Side-chain swaps in a minibinder against a Methanothrix N-acetyltransferase

The target was a GNAT family N-acetyltransferase from Methanothrix.

Target sequence: MRIRRGRPGDLPTVLALERACFPPEVAFPAETVALILAEATALVAEGGSIVGFVAGFARGGWGKVLTLEVLPEGRGRGVGRRLMVALEEELASQGAKAALLEVSAENERAVALYAGLGYGKAGLLRGYYGPGRDALLMTRRLKPPDGGSGSFSPPEGRRSGRAGPSSKPKNISTNRAI

The site comprised a helix running through Glu31, Thr32, Leu35, Ile36 and Glu39, strands bearing Phe57, Arg59, Trp62, Lys64, Leu66 and Leu100, and loop residues including Phe28, Pro29, Ala40 and Tyr128.

Starting design, a 67-residue minibinder: MPNFFIFMGKMLKVFLKKNPNEETKEILKELEKYLEKEDPEAISKLFQKLSQENPELFQKFRKYFYF

This is the structural model for those sequences.
């Protein structure tokens, strides 16, 4: 399994992944997926076929994680973690000093994945997804893109615990309100 | 490397086209002018105007793209 930048030619496959991960009322339409592949930082995980997708963008020293999606057959292999690490590296190269995301407060598995990557809770957004449906705002500092210059990059000592397998249930993306 | 506000303007265009009414058509006309000129500062000011004058529409846009 490898991580690579998504391409416009990946649209049919990423759209199929989107439709497999989300019900029709939540799934991004083709035009949106095409825009993400062309204009955002978008990465795919390949293990023969595309089994995962992550996207985000950099703004004013911040990287925003837009979506993270892993097919059931890719779950339990650290695909979500590897996609997030690769996205964070790309966003840092674009000037992001920190990454941020919103995730359903009820999505315990996604919250645990992000916590294992070193994200901390930065706020509670009451009613963000509708009445009684709150979001956690989670943030993480990112390493500088040239991490060898006077900076330190210890292998294991900087994370608040180990990342487990990054399997996700078939339900809603952690960065989307449904 | 795309400019943040150009990208956000393109996302807003997708949203406005899917939610047509008299108000969104006027905003879309203005937005398309700024996108054609690749004017990220004008798009930034458009977002500021939306957040102040059309907060319900602005929140629907944010929710649509999970901002």
């Amino acid at each position: 399994m490898r991580i690579r930048r998504g391409r416009p030619g990946d649209l049919p496959t990423v759209l199929a992944l989107e439709r497999a991960c989300f019900p029709p009322e939540v799934a991004f339409p083709a035009e949106t997926v095409a825009l993400i592949l062309a204009e955002a930082t978008a990465l795919v995980a390949e293990g023969g076929s595309i089994v995962g997708f992550v996207a985000g963008f950099a703004r004013g020293g911040w990287g925003k994680v837009l979506t993270l999606e892993v097919l059931p057959e890719g779950r339990g292999r650290g695909v979500g973690r590897r996609l997030m690490v690769a996205l964070e590296e790309e966003l840092a190269s674009q000037g992001a000093k920190a990454a941020l995301l919103e995730v359903s407060a009820e999505n315990e598995r996604a919250v645990a994945l992000y916590a294992g990557l070193g994200y901390g809770k930065a706020g509670l957004l009451r009613g963000y997804y509708g009445p009684g449906r709150d979001a956690l705002l989670m943030t993480r500092r990112l390493k500088p893109p040239d991490g060898g210059s006077g900076s330190f990059s210890p292998p294991e000592g900087r994370r608040s615990g180990r990342a487990g397998p990054s399997s996700k249930p078939k339900n809603i993306s952690t960065n989307r309100a449904i | 490397m795309p400019n943040f506000f150009i990208f956000m303007g393109k996302m807003l265009k997708v949203f406005l086209k899917k939610n047509p009414n008299e108000e969104t058509k006027e905003i879309l006309k203005e937005l398309e002018k700024y996108l054609e000129k690749e004017d990220p500062e004008a798009i930034s000011k458009l977002f500021q105007k939306l957040s102040q004058e059309n907060p319900e529409l602005f929140q629907k846009f944010r929710k649509y793209f999970y901002f």

Every structure and binding outcome here was computed rather than measured. In each round, a script applied one or more swaps to the best design so far, and the variant was compared with that design.

Round 1. Serine was put in place of Tyr66, in the binder's C-terminal loop. The starting design could not be placed reliably on the target, so the tyrosine had no assignable partners. The model returned essentially unaltered binding. The variant's position was just as uncertain, and the swap was not kept.

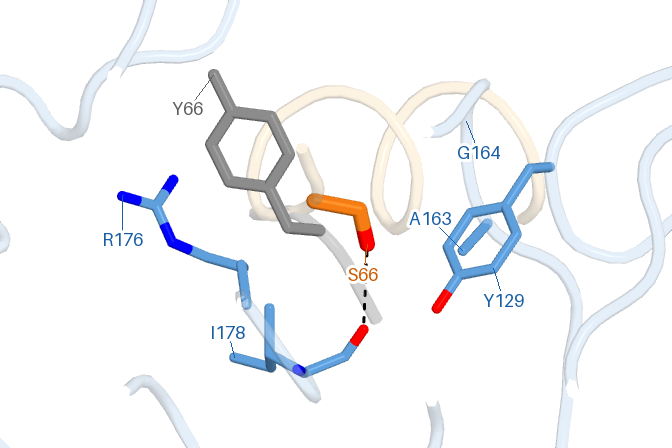
Serine in place of binder Tyr66 near target Tyr129, Arg176 and Ile178, with the old binder laid onto the new pose (old side chain gray, new one orange, target residues blue). Here and below, any dashes link polar atoms that lie close in one sampled model; only those that persist from model to model count as bonds in the text.

Round 2. The binder received tryptophan in place of Lys10 in helix 1, with glutamate in place of Tyr66 and valine in place of Phe67 in the terminal loop. None of the old residues had defined contacts. Together the swaps weakened predicted binding and were dropped. No dependable complex emerged to explain why.

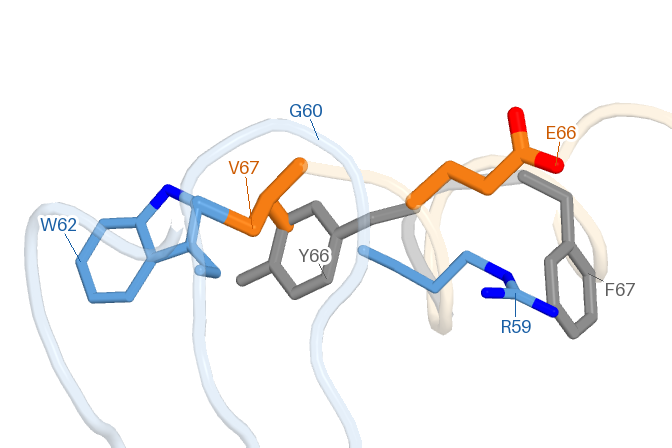
Glutamate and valine in place of binder Tyr66 and Phe67 near target Arg59, Gly60 and Trp62, with the old binder laid onto the new pose.

Round 3. Asparagine went in place of binder Met11 in helix 1, and leucine in place of Phe65 in helix 4, both without established partners. The predicted outcome was a loss of affinity, and the starting design stayed. Both swaps reduced nonpolar surface, but the binding mode remained too uncertain to link this to the loss.

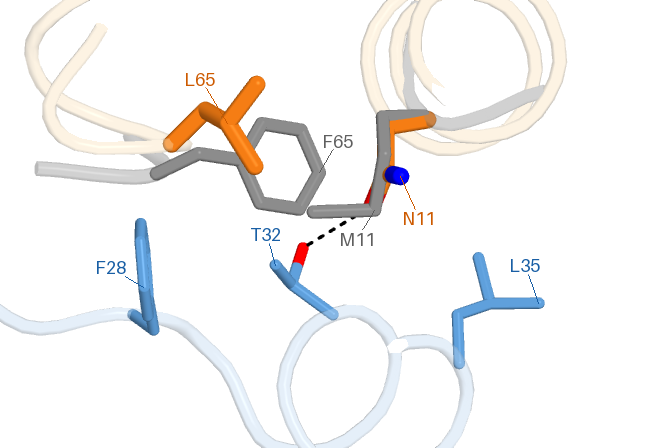
Leucine and asparagine in place of binder Phe65 and Met11 near target Phe28, Thr32 and Leu35, with the old binder laid onto the new pose.

Round 4. The binder took leucine in place of Phe4 in helix 1, glutamate in place of Tyr64 in helix 4 and isoleucine in place of Tyr66. Their earlier contacts were likewise undefined. The variant was modelled as an impaired binder and discarded. It too lacked a reliable placement, leaving the cause unknown.

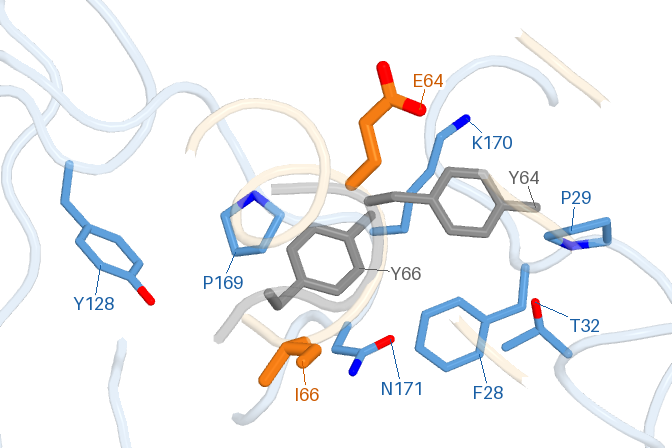
Isoleucine and glutamate in place of binder Tyr66 and Tyr64, near target Phe28, Pro29, Thr32 and Tyr128.

Round 5. Phenylalanine was put in place of Pro2 in the binder's N-terminal loop, tyrosine in place of Phe58 in helix 4 and methionine in place of Tyr66, all previously without assignable partners. Predicted affinity rose sharply, and this became the best design so far. The binder now took a defined position, with Phe2 against target Glu39 and Phe57, and Met66 against target Tyr129, Asn175, Arg176 and Ala177. Tyr58 made no consistent contact. Nonpolar packing at both ends of the chain may have anchored it, although no swap was tested alone.

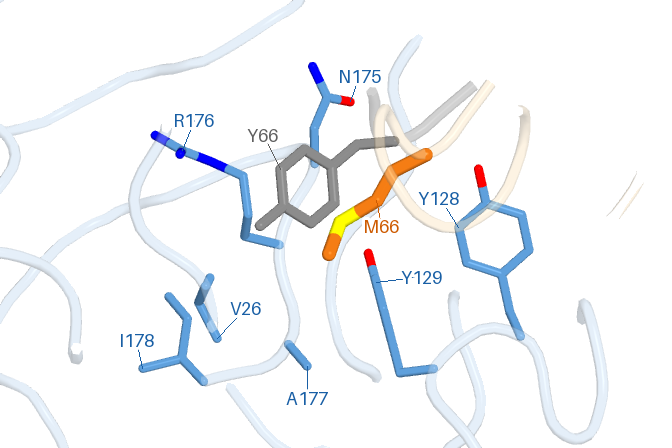
Methionine in place of binder Tyr66, near target Tyr129, Asn175, Arg176 and Ala177.

Round 6. The binder received tryptophan in place of Phe2 and isoleucine in place of Phe7. Phe2 had touched target Glu39 and Phe57, while Phe7, in helix 1, lay among target Ile36, Glu39, Ala40, Phe57 and Leu66. The computed effect on binding was strongly unfavorable, and neither swap was kept. The defined binding mode vanished. Isoleucine may have filled the largely nonpolar patch poorly, or tryptophan may have been too bulky.

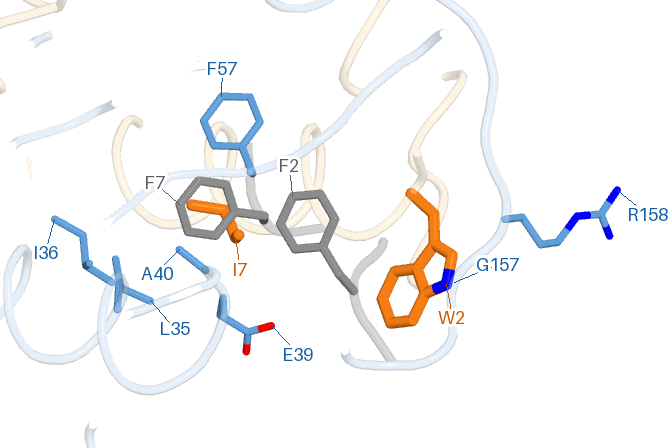
Isoleucine and tryptophan in place of binder Phe7 and Phe2, near target Ile36, Glu39, Ala40 and Phe57.

Round 7. Alanine went in place of binder Arg62, a helix 4 residue with no persistent target contact. The model indicated about the same binding, so the swap was not adopted. Ala62 also stayed clear of the target, which probably explained the tolerance, although the binder shifted and brought Phe67 against target Lys64.

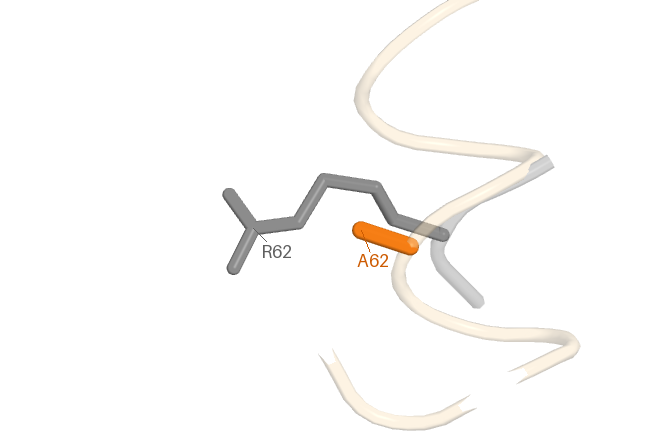
Alanine in place of binder Arg62, with no target residue close enough to be drawn.

Round 8. The binder took tyrosine in place of Phe2, which had rested on target Glu39 and Phe57, and leucine in place of Phe65, which had rested on target Phe28 and Thr32. The pair greatly weakened predicted binding and was rejected. The binder could no longer be placed with confidence. A hydroxyl near target Glu39 or lost aromatic packing against target Phe28 could have been responsible.

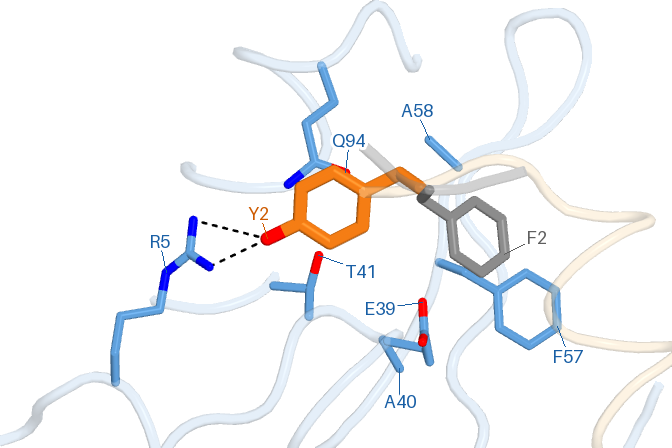
Tyrosine in place of binder Phe2, near target Glu39, Ala40, Thr41 and Phe57.

Round 9. Tyrosine was put in place of binder Phe7, and arginine in place of Lys10. Phe7 had occupied the patch around target Ile36 and Phe57, while Lys10 lay against target Leu35 and formed a salt bridge with Glu39. A large loss of affinity was predicted, and the variant was dropped. No reliable complex remained. Burying a hydroxyl among nonpolar groups is costly and offered one explanation, but this round did not separate the swaps.

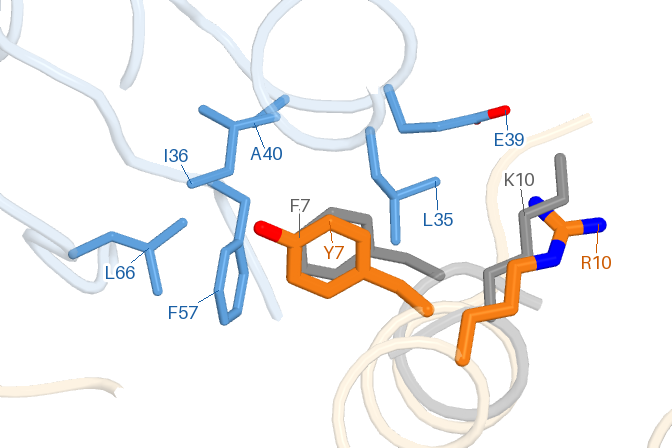
Tyrosine and arginine in place of binder Phe7 and Lys10, near target Leu35, Ile36, Glu39 and Phe57.

Round 10. The binder received tryptophan in place of Phe5 and arginine in place of Lys18, both in helix 1, with alanine in place of Arg62. Only Phe5 had a regular partner, target Arg59. The variant was modelled as an improved binder, and all three swaps were carried forward. Arg18 reached target Pro29, Trp5 only grazed Arg59, and Ala62 had no lasting contact. As the binder shifted, Phe67 met target Lys64, while Phe7 left target Leu66 and Phe65 left target Thr32. Since Ala62 alone had been neutral, the gain plausibly involved Arg18, Trp5 or both.

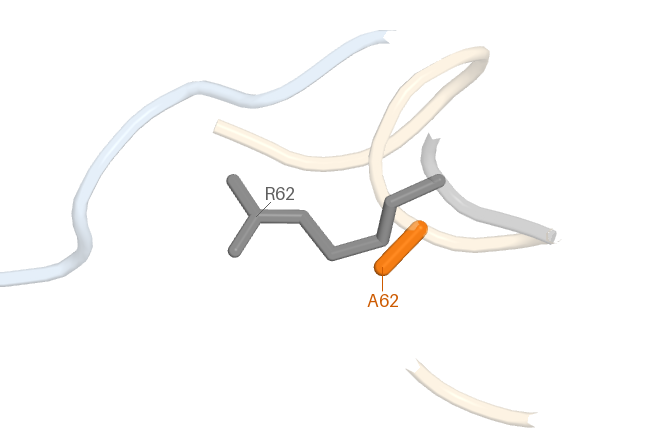
Alanine in place of binder Arg62, with no target residue near enough to appear.

Round 11. Arginine alone went in place of binder Lys10, which had contacted target Leu35 and paired with Glu39. Predicted affinity went up, and the swap was kept. Arg10 preserved both interactions and also packed against Glu39, while a shift took binder Phe7 away from target Ala40. The broad guanidinium group probably engaged the glutamate more fully. This pointed to Tyr7 as the liability in round 9, although the surrounding sequence had since changed.

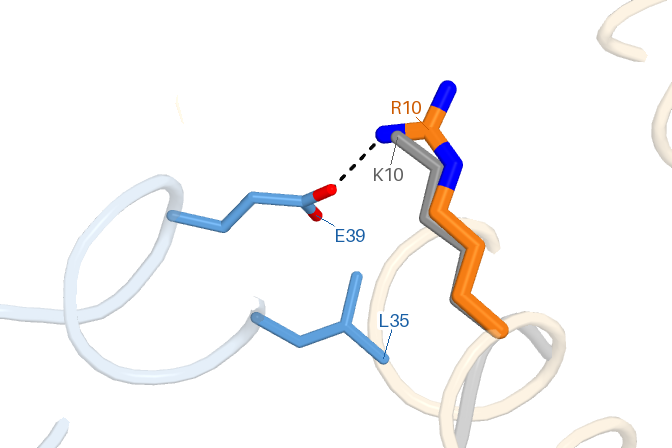
Arginine in place of binder Lys10, beside target Leu35 and Glu39.

Round 12. Tyrosine was put in place of binder Met11, which had lain against Thr32, Leu35 and Ile36 of the target helix. The computed effect on binding was negligible, and methionine stayed. Tyr11 touched only Thr32. In the shifted complex, binder Tyr64 and Phe67 made backbone hydrogen bonds to target Lys64 and Arg59, respectively, and target Phe57 gained binder Phe65 but lost Phe4 and Met8. These gains and losses may have cancelled.

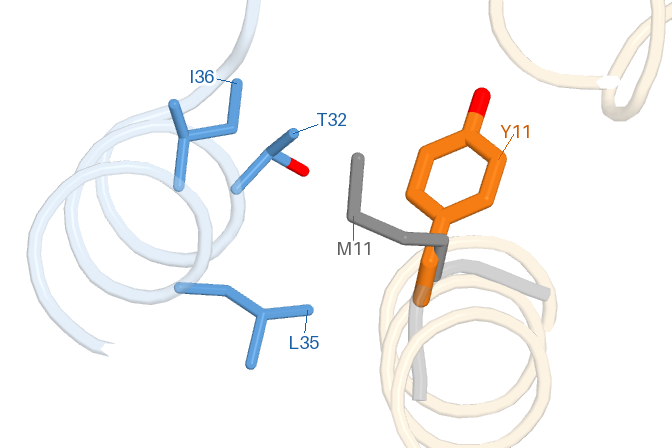
Tyrosine in place of binder Met11, beside target Thr32, Leu35 and Ile36.

Round 13. The binder took tryptophan in place of Phe4, which had packed against target Phe57 and Arg59. The model returned severely impaired binding, and the swap was rejected. Trp4 kept both partners, but binder Phe2 and Met8 lost target Phe57, and Phe7 lost target Ile36. The larger ring probably held its neighbors off the surface.

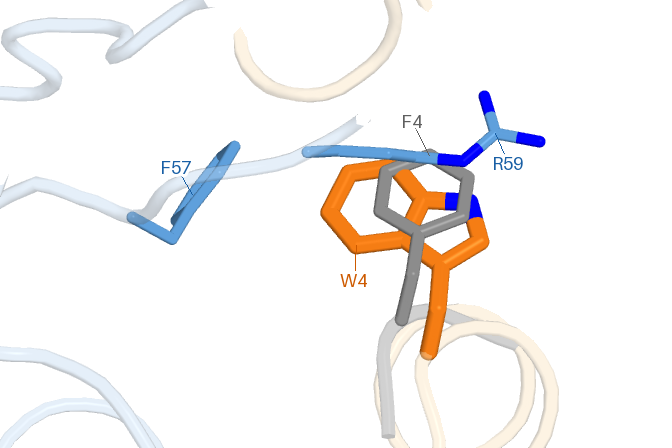
Tryptophan in place of binder Phe4, beside target Phe57 and Arg59.

Round 14. Glutamine went in place of binder Tyr64, which had leaned on target Arg176. The swap strengthened predicted binding and was carried forward. Gln64 only brushed target Phe28, Lys64 and Leu66, so its contacts did not explain the gain.

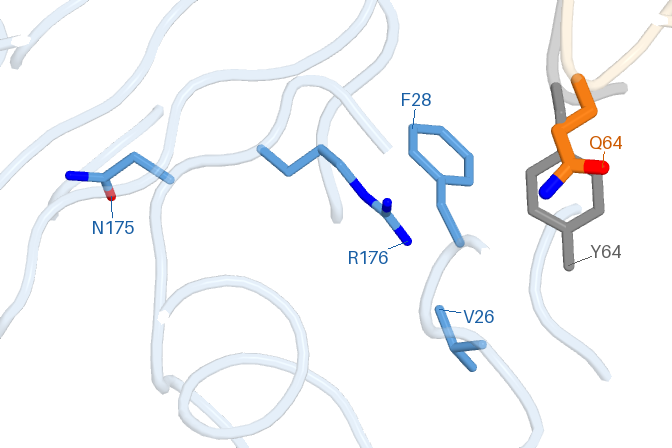
Glutamine in place of binder Tyr64, near target Val26, Phe28, Asn175 and Arg176.

Round 15. Helix 1 of the binder received leucine in place of Met11, which had touched target Thr32, Leu35 and Ile36, and arginine in place of Lys13, which had no regular partner. The predicted outcome was a gain of affinity, and both swaps were kept. Leu11 touched only Leu35, and Arg13 made no lasting contact. Added packing therefore did not account for the gain. A more stable helix was one possibility, and neither swap could be credited alone.

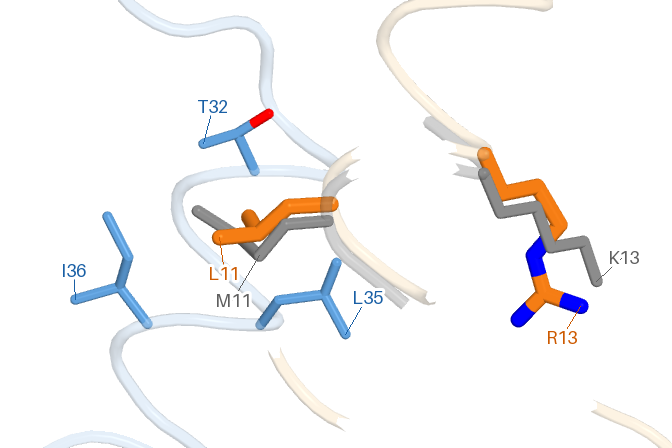
Leucine and arginine in place of binder Met11 and Lys13, with target Thr32, Leu35 and Ile36.

The round 15 variant was the best design overall, with a confidently modelled interface and far better predicted binding than the start. It carried Phe2, Trp5, Arg10, Leu11, Arg13, Arg18, Tyr58, Ala62, Gln64 and Met66.

Final sequence: MFNFWIFMGRLLRVFLKRNPNEETKEILKELEKYLEKEDPEAISKLFQKLSQENPELYQKFAKQFMF

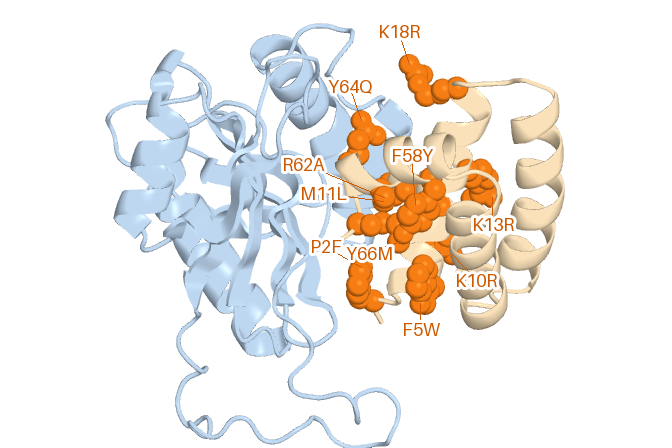
The whole final complex, with the target pale blue, the binder pale orange and side chains that differ from the start shown as orange spheres.

Overall, the predictions favored a nonpolar binder face built around target Phe57, which met binder Phe2, Phe4, Phe7 and Met8. In the final complex, Phe7 also reached target Leu35, Ile36, Glu39, Ala40 and Leu66, while Phe4 and Trp5 lay against target Arg59. Arginine was preferred to lysine at binder position 10, opposite target Glu39. Binder Leu11, Val14 and Arg18 extended the interface to target Leu35, Glu31 and Pro29, respectively.

At its other end, the favored binder retained Phe65 against target Phe28 and Thr32, Phe67 among target Phe57, Arg59, Trp62, Lys64 and Leu100, and Lys63 hydrogen-bonded to target Tyr128. Glutamine was preferred to tyrosine at binder position 64. The predictions argued most clearly against enlarging binder Phe4 to tryptophan. They also favored keeping phenylalanine at binder positions 2, 7, 65 and 67, where larger, more polar or non-aromatic replacements appeared only in poorer variants, though always alongside other swaps.